# Design review: a nanobody against a Pseudomonas CdiI immunity protein

The target was a CdiI immunity protein domain-containing protein from Pseudomonas.

Target sequence: MNLKECNDTLCDLLKRSGYEDEADEIQALVAIVLDPGSSDSQRNEAIKNLTMRCHPKWLGDFFIDGMTYPQWTDLITHFEKLLNRQKRP

Starting nanobody, numbered sequentially along the chain: EVQLLESGGGLVQPGGSLRLSCAASGRLSDFLRVAWFRQAPGKERELVSEIYSSGLTDYADSVKGRFTISRDNSKNTLYLQMNSLKPEDTAVYYCNADPKDNTDGVDYWGQGTLVTVSS

Predicted starting complex, target first:
């Protein structure tokens, strides 16, 4: 999955599990990262905010319907790797 | 450093089958995710299928129901079973891997194996 596909998967899983507000926040931040019109400062701030959510005590503590904990944490870890590829110096 | 080597490509008629292999120099259990990508002439490289260390899998819509990703951790080998092959499946197929212990997003790529589907 690329970043957009991974975000779509994560947000769908969050919404199905009753975390709609959290999914909407994540989707809005990823939209900033992927928007060609975003400045480097806006993009890097959005990446910072998203990376903080990848912490095991945040997204990792959510209960996701239809997924085991290892499956969910694999997706979060991949999402974080994809975010790190978007950083600008 | 991880090395990935693809094999099993070749020429096949439409409707035929092929099985691709990707041998890894490291342990497959050390990877978060391993995947197959393909690139047809004049097109961008696209994801075909992926499998996570947890066993979670994903497929491109164009190959769902025809292709199956699998791995054998004892052999450090990733597989792609390709059935009901079509001319549009013609491409160079690449193995790709993301290590568990690398949060900087660096991944590894194989050299590719050519699959040609032609009547």
């Amino acid at each position: 999955m690329n970043l957009k596909e991974c975000n779509d998967t994560l947000c769908d899983l969050l919404k199905r599990s009753g975390y709609e507000d959290e999914a909407d926040e994540i989707q809005a931040l990823v939209a900033i990262v992927l928007d060609p019109g975003s400045s480097d400062s806006q993009r890097n701030e959005a990446i910072k905010n998203l990376t903080m959510r990848c912490h095991p005590k945040w997204l990792g503590d959510f209960f996701i319907d239809g997924m085991t904990y290892p499956q969910w944490t694999d997706l979060i870890t991949h999402f974080e790797k994809l975010l790190n590829r978007q950083k600008r110096p | 450093e991880v090395q990935l080597l693809e094999s099993g490509g070749g020429l096949v008629q439409p409707g035929g089958s092929l099985r691709l292999s990707c041998a890894a120099s490291g342990r497959l259990s050390d990877f978060l995710r391993v995947a197959w990508f393909r690139q047809a002439p004049g097109k961008e490289r696209e994801l075909v299928s992926e499998i996570y260390s947890s066993g979670l899998t994903d497929y491109a819509d164009s190959v769902k129901g025809r292709f199956t990703i699998s791995r054998d951790n004892s052999k450090n080998t990733l597989y792609l079973q390709m059935n009901s092959l079509k001319p549009e499946d013609t491409a160079v197929y690449y193995c790709n891997a993301d290590p568990k212990d690398n949060t900087d997003g660096v991944d590894y790529w194989g050299q590719g194996t050519l699959v040609t589907v032609s009547s």

All structures and binding effects here are model predictions, not experimental findings.

## Mutant 1: L32F/D98N/D107M

In the binder, L32 of CDR1 lay against target D74, T77, H78 and K81, while D98 and D107 of CDR3 formed salt bridges with target R85. Our model suggested that L32F/D98N/D107M severely hindered recognition of the target, so the starting sequence remained the working design. No reliable binding mode emerged. Neutralizing both partners of the arginine probably cost attraction, and the phenylalanine may have crowded the helix.

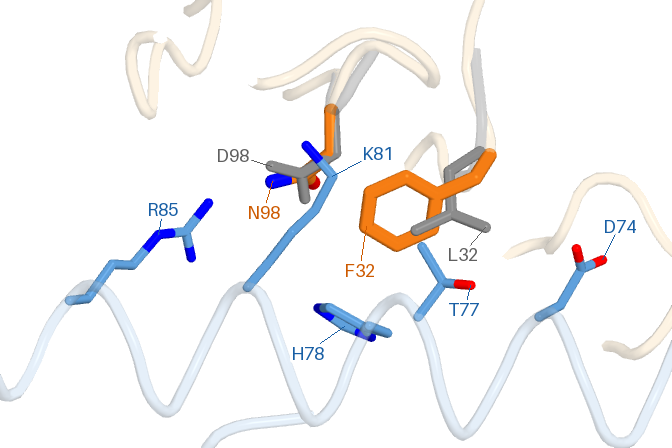
L32F and D98N, overlaid on the earlier pose near target D74, H78, K81 and R85, with old side chains gray, new ones orange and target residues blue. Each close-up shows one of several predicted models, with close polar atoms joined by dashes; the description keeps to bonds found in a majority of the models.

## Mutant 2: Y52N/S54A

Both mutations fell in the binder's CDR2. Y52 touched target M1, D74, L75 and H78, hydrogen bonding to the histidine. S54 sat against target P70 and Q71 and bonded to D74 through both backbone and side chain. Next to the working design, this mutant was predicted to bind far worse and was dropped. Its placement was uncertain, plausibly because asparagine lacks the ring's broad surface and alanine has no hydroxyl to offer the aspartate.

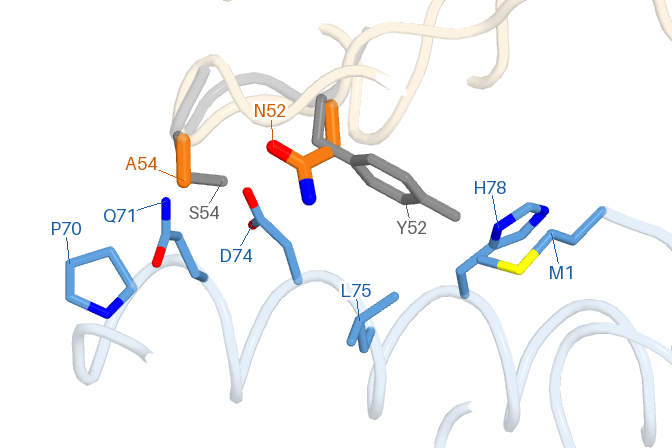
Y52N and S54A, overlaid on the earlier pose near target M1, P70, Q71, D74 and H78.

## Mutant 3: L56N/G105V

Binder L56, in CDR2, rested on target M67 and L75, and the backbone of G105, in CDR3, hydrogen bonded to target R85. By the prediction, L56N/G105V may have rendered the binder much less potent at binding, and it was discarded. The model could not settle on a complex. A polar amide would be a poor match for methionine and leucine, and branched valine may also have restricted the loop.

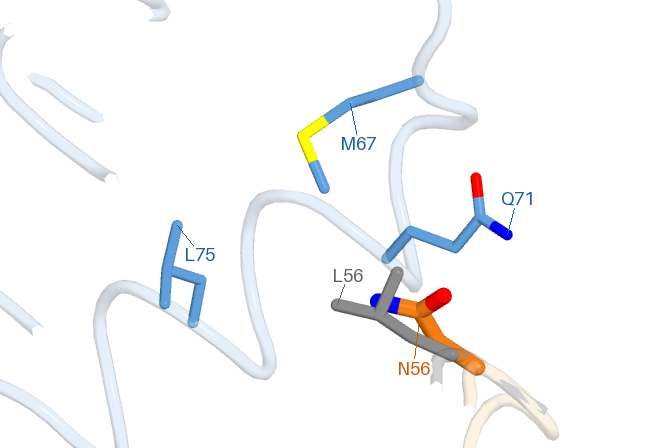
L56N beside target M67, Q71 and L75.

## Mutant 4: L56N/G105M

Asparagine again replaced the binder leucine that touched target M67 and L75, while methionine replaced the glycine bonded to target R85. The mutant was predicted to associate far less readily than the working design, which stayed in place. Again there was no dependable pose. The same result with two different side chains at 105 cast suspicion on L56N, although it was not tested alone.

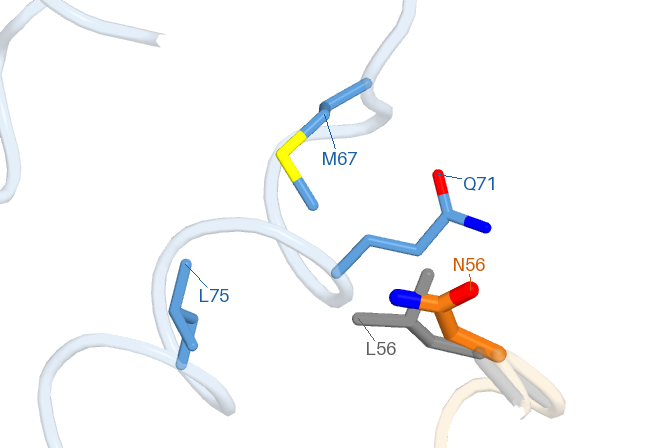
L56N among target M67, Q71 and L75.

## Mutant 5: S54N/N102Q

Binder S54 hydrogen bonded to target D74 beside P70 and Q71, and N102, in CDR3, reached target K81 through its backbone. Our model suggested that S54N/N102Q greatly impaired recognition, and neither mutation was kept. The binder could not be positioned with confidence. Asparagine can donate hydrogen bonds, but its size and geometry may not suit the serine's niche. The contacts offered no clear reading of N102Q.

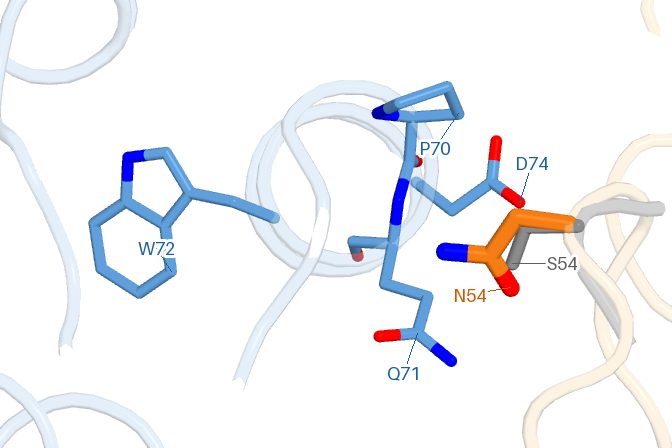
S54N, overlaid on the earlier pose near target P70, Q71, W72 and D74.

## Mutant 6: G55D/N102V

Binder G55, in CDR2, had no persistent contact with the target, and N102 had only its backbone bond to target K81. Next to the working design, G55D/N102V was predicted to bind better, and it became the new working design.

V102 nestled against target T77, E80 and K81, with a backbone bond to N84. Binder V106 gained a backbone bond to target K81, while binder L32 lost touch with that lysine. Valine probably suited the nonpolar portions of these polar helix residues. D55 still made no lasting contact, but an indirect contribution could not be excluded.

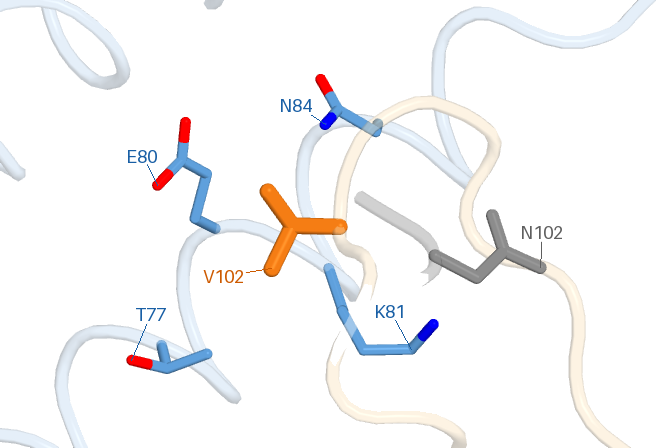
N102V near target T77, E80, K81 and N84, with the old binder overlaid on the new pose.

## Mutant 7: Y52M/V106E

Binder Y52 now covered target D74, L75 and H78 and hydrogen bonded to H78, while V106, in CDR3, made its backbone bond to target K81. In the model, Y52M/V106E left the binder much less potent at binding, and it was set aside. No convincing complex formed. Flexible methionine may be a poor substitute for a flat ring, and any attraction between the glutamate and the lysine was not enough to rescue the mutant.

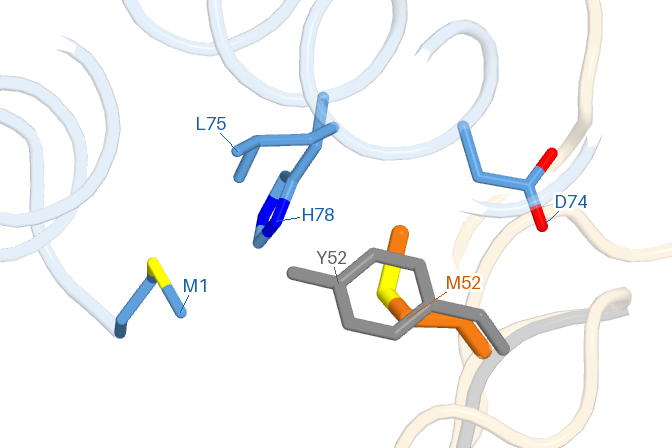
Y52M beside target M1, D74, L75 and H78.

## Mutant 8: S53G/S54T

The binder's adjacent CDR2 serines both hydrogen bonded to target D74, with S54 also touching P70 and Q71. S53G/S54T was predicted to associate far less readily than the working design and went no further. Its orientation was unresolved. Glycine removed one hydroxyl and probably loosened the turn, while threonine kept the other but added a methyl group where room may be scarce.

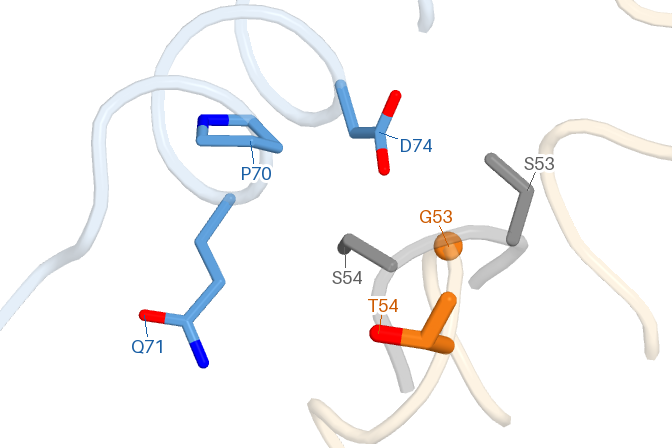
S53G and S54T near target P70, Q71 and D74.

## Mutant 9: Y52L/L56V/D104E

Binder Y52 lay on target D74, L75 and H78, bonding to the last, and L56 touched target M67, Q71 and L75. D104, in CDR3, had no consistent partner. Our model suggested that Y52L/L56V/D104E sharply hindered recognition, so the working design was unchanged. No trustworthy pose was found. Both CDR2 replacements were hydrophobic but smaller, suggesting that shape and reach mattered here as well as nonpolar character.

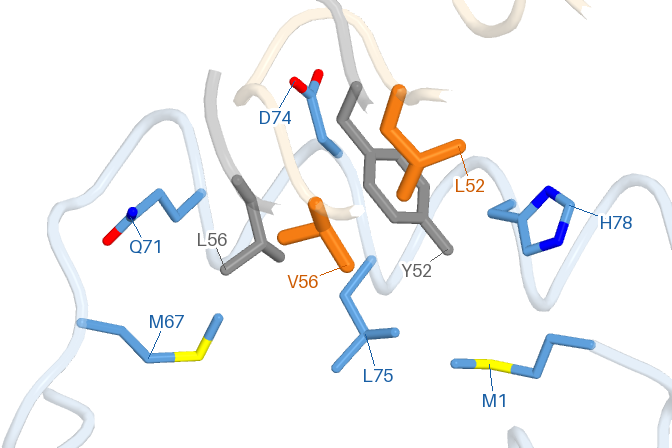
Y52L and L56V near target M67, Q71, D74, L75 and H78.

## Mutant 10: Y52K/S54Y

This mutant put lysine in place of the binder ring on target D74, L75 and H78, and tyrosine in place of the serine beside target P70, Q71 and D74. Next to the working design, it was predicted to bind far worse and was dropped. The model gave it no assured placement. Lysine might have paired with the aspartate but could not reproduce the ring's surface, and tyrosine was probably too bulky for position 54.

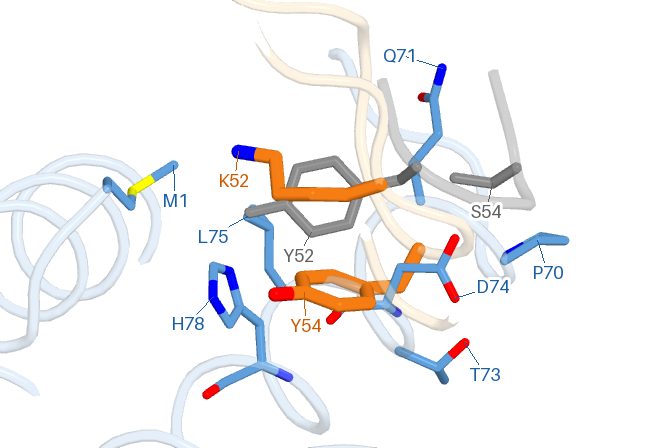
Y52K and S54Y, overlaid on the earlier pose near target P70, Q71, D74, L75 and H78.

## Mutant 11: L32Y/D98Q

Binder L32 rested on target D74, T77 and H78, while D98 touched target K81 and formed a salt bridge with R85. By the prediction, L32Y/D98Q may have made the binder far less potent at binding, and it was not retained. The binding mode was again uncertain. Like mutant 1, it combined a ring at 32 with a neutral residue at 98, so crowding and lost charge could not be told apart.

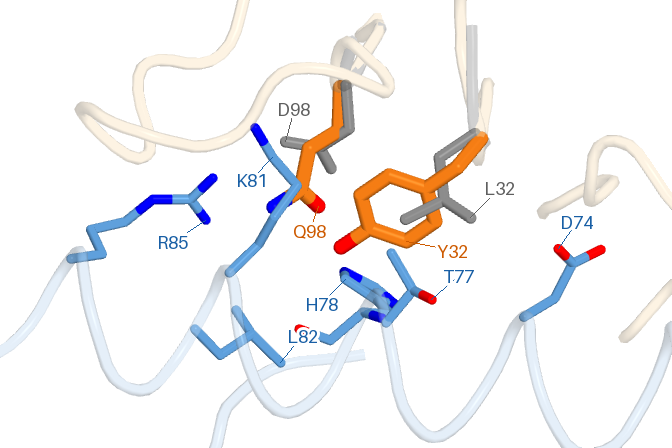
L32Y and D98Q, overlaid on the earlier pose near target D74, T77, H78, K81 and R85.

## Mutant 12: D98E/G105L

In CDR3, binder D98 touched target K81 and paired with R85, which also bonded to the backbone of binder G105. D98E/G105L was predicted to associate more readily than the working design, and both mutations were carried forward.

E98 formed its salt bridge with target K81 instead, and touched and hydrogen bonded to H78. L105 kept the backbone bond while lying against target N84 and R85, and binder D104 gained a backbone bond to target K81. In exchange, binder Y52 lost its bond to target H78, and both Y52 and L56 lost contact with target L75. The longer acid and the added leucine surface probably outweighed these losses. The tolerance for leucine also argued against a need for glycine in mutants 3 and 4.

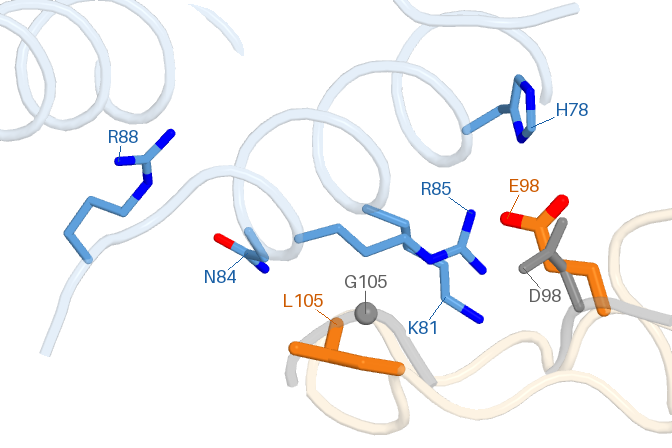
D98E and G105L near target H78, K81, N84, R85 and R88.

## Mutant 13: E50T/D107N

Binder E50, in CDR2, hydrogen bonded to the backbone of target M1, and D107 held the remaining salt bridge to target R85. Our model suggested that E50T/D107N hindered recognition, and mutant 12 remained the working design.

T50 had no stable contact, and N107 only grazed target R85. Binder Y52 and L56 regained target L75, and Y52 recovered its bond to target H78 as binder E98 lost its own. These gains apparently did not offset the removal of the two acids.

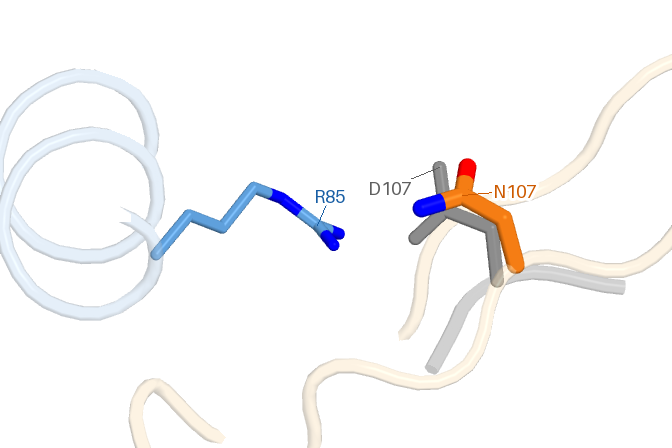
D107N beside target R85.

## Mutant 14: S53D/L56V/P99K

Binder S53 hydrogen bonded to target D74, L56 touched target M67 and Q71, and the backbone of P99, in CDR3, bonded to target K81. Next to the working design, this mutant was predicted to bind far worse and was discarded. It had no well-defined pose. Like charges may have repelled at two sites, with the new aspartate facing target D74 and the new lysine near target K81. Valine also shortened the reach of position 56.

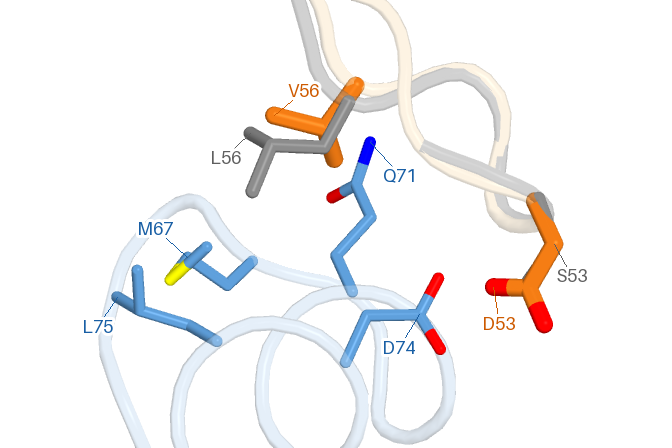
S53D and L56V, overlaid on the earlier pose near target M67, Q71, D74 and L75.

## Mutant 15: Y52F/D58F/T103Y

In CDR2, binder Y52 lay on target D74 and H78, and D58 just brushed target M1. T103, in CDR3, had no sustained contact. In the model, Y52F/D58F/T103Y rendered the binder more potent at binding, and it became the working design.

F52 kept the same partners, so the hydroxyl, no longer bonded to target H78, seemed dispensable. F58 settled against target M1 and T9, while Y103 only skimmed target N84. The new nonpolar contact at 58 was the likeliest source of the gain, though no mutant isolated it.

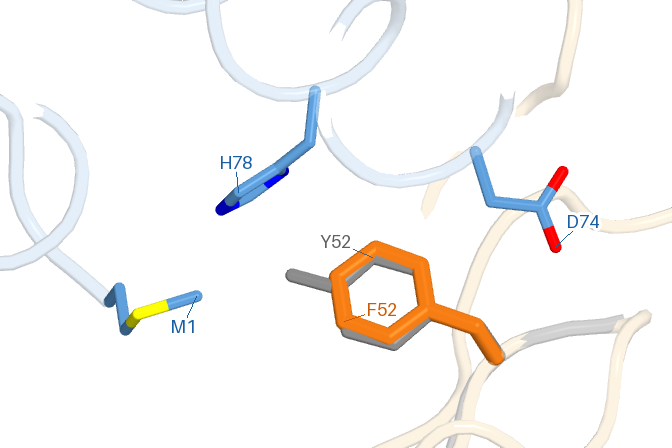
Y52F beside target M1, D74 and H78.

## Mutant 16: L32Y/F52Y/V102N

Binder L32 touched target D74, T77 and H78, and F52 touched D74 and H78. V102 lay against target E80 and K81, with a backbone bond to N84. L32Y/F52Y/V102N was predicted to associate far less readily than the working design and was not kept.

Y32 bonded to the backbone of target D74 and H78 and touched T77, H78 and K81. Y52 reached target M1 and bonded to H78, but N102 had no lasting contact. Binder R33 lost touch with target H78, and binder E98 lost its bond to it. Binder F58 traded target T9 for E5, and binder L56 regained target L75. The new hydrogen bonds apparently could not make up for the lost valine contacts and the rearrangement around the histidine. Since tyrosine at 52 and asparagine at 102 had both been tolerated earlier, L32Y may explain the size of the drop.

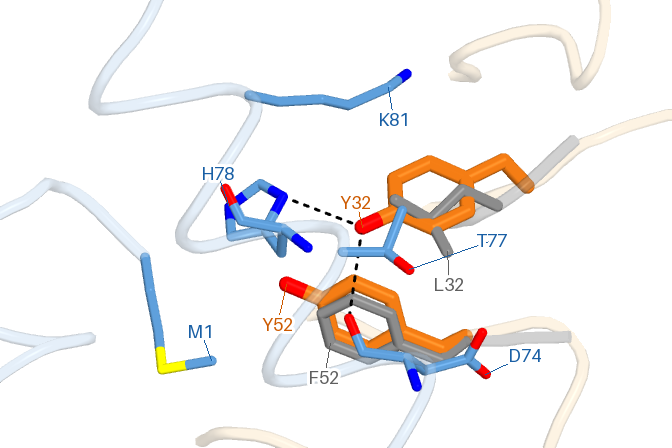
L32Y and F52Y near target M1, D74, T77, H78 and K81.

## The resulting design

Mutant 15 was the best overall, carrying Y52F/G55D/D58F/D98E/N102V/T103Y/G105L. It was predicted to bind far better than the starting nanobody, with a confidently modelled interface.

Final sequence: EVQLLESGGGLVQPGGSLRLSCAASGRLSDFLRVAWFRQAPGKERELVSEIFSSDLTFYADSVKGRFTISRDNSKNTLYLQMNSLKPEDTAVYYCNAEPKDVYDLVDYWGQGTLVTVSS

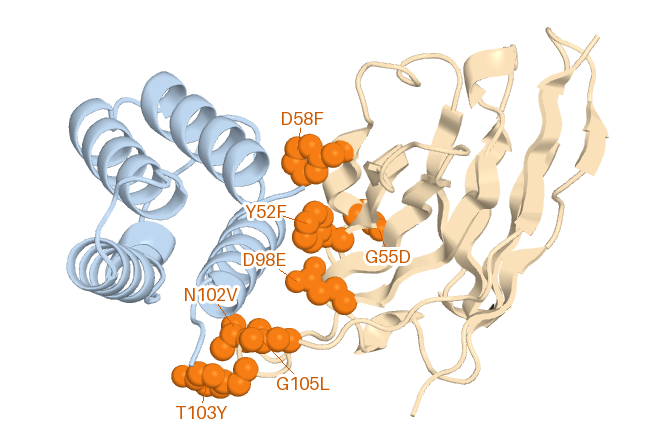
The whole final complex, with the target pale blue, the binder pale orange and side chains that differ from the start as orange spheres.

## What this target wants from a binder

The predictions favored a binder that followed the target's helical surface from P70 to R85. Because mutations always came in groups, the preferences at individual positions are inferences.

Around target D74 and H78, the model favored binder serines at 53 and 54 for hydrogen bonding, an aromatic ring at 52 and leucine at 32, with R33 also touching the histidine. Binder L56 covered target M67 and Q71, F58 covered target M1 and T9, and E50 bonded to the backbone of target M1.

Toward the basic end of the site, it favored acids in CDR3, with binder E98 serving target H78 and K81 and binder D107 serving target R85. Aliphatic binder residues V102 and L105 lay along target E80, K81, N84 and R85, while the loop's backbone bonded to K81 and N84.

The predictions disfavored mutants that replaced either serine, removed the ring at 52, put a ring at 32, made 56 shorter or polar, or neutralized the acids at 50, 98 or 107. The predicted gains all came in mutants that added nonpolar surface at lightly engaged positions while keeping the D74 hydrogen bonds and the CDR3 salt-bridging acids.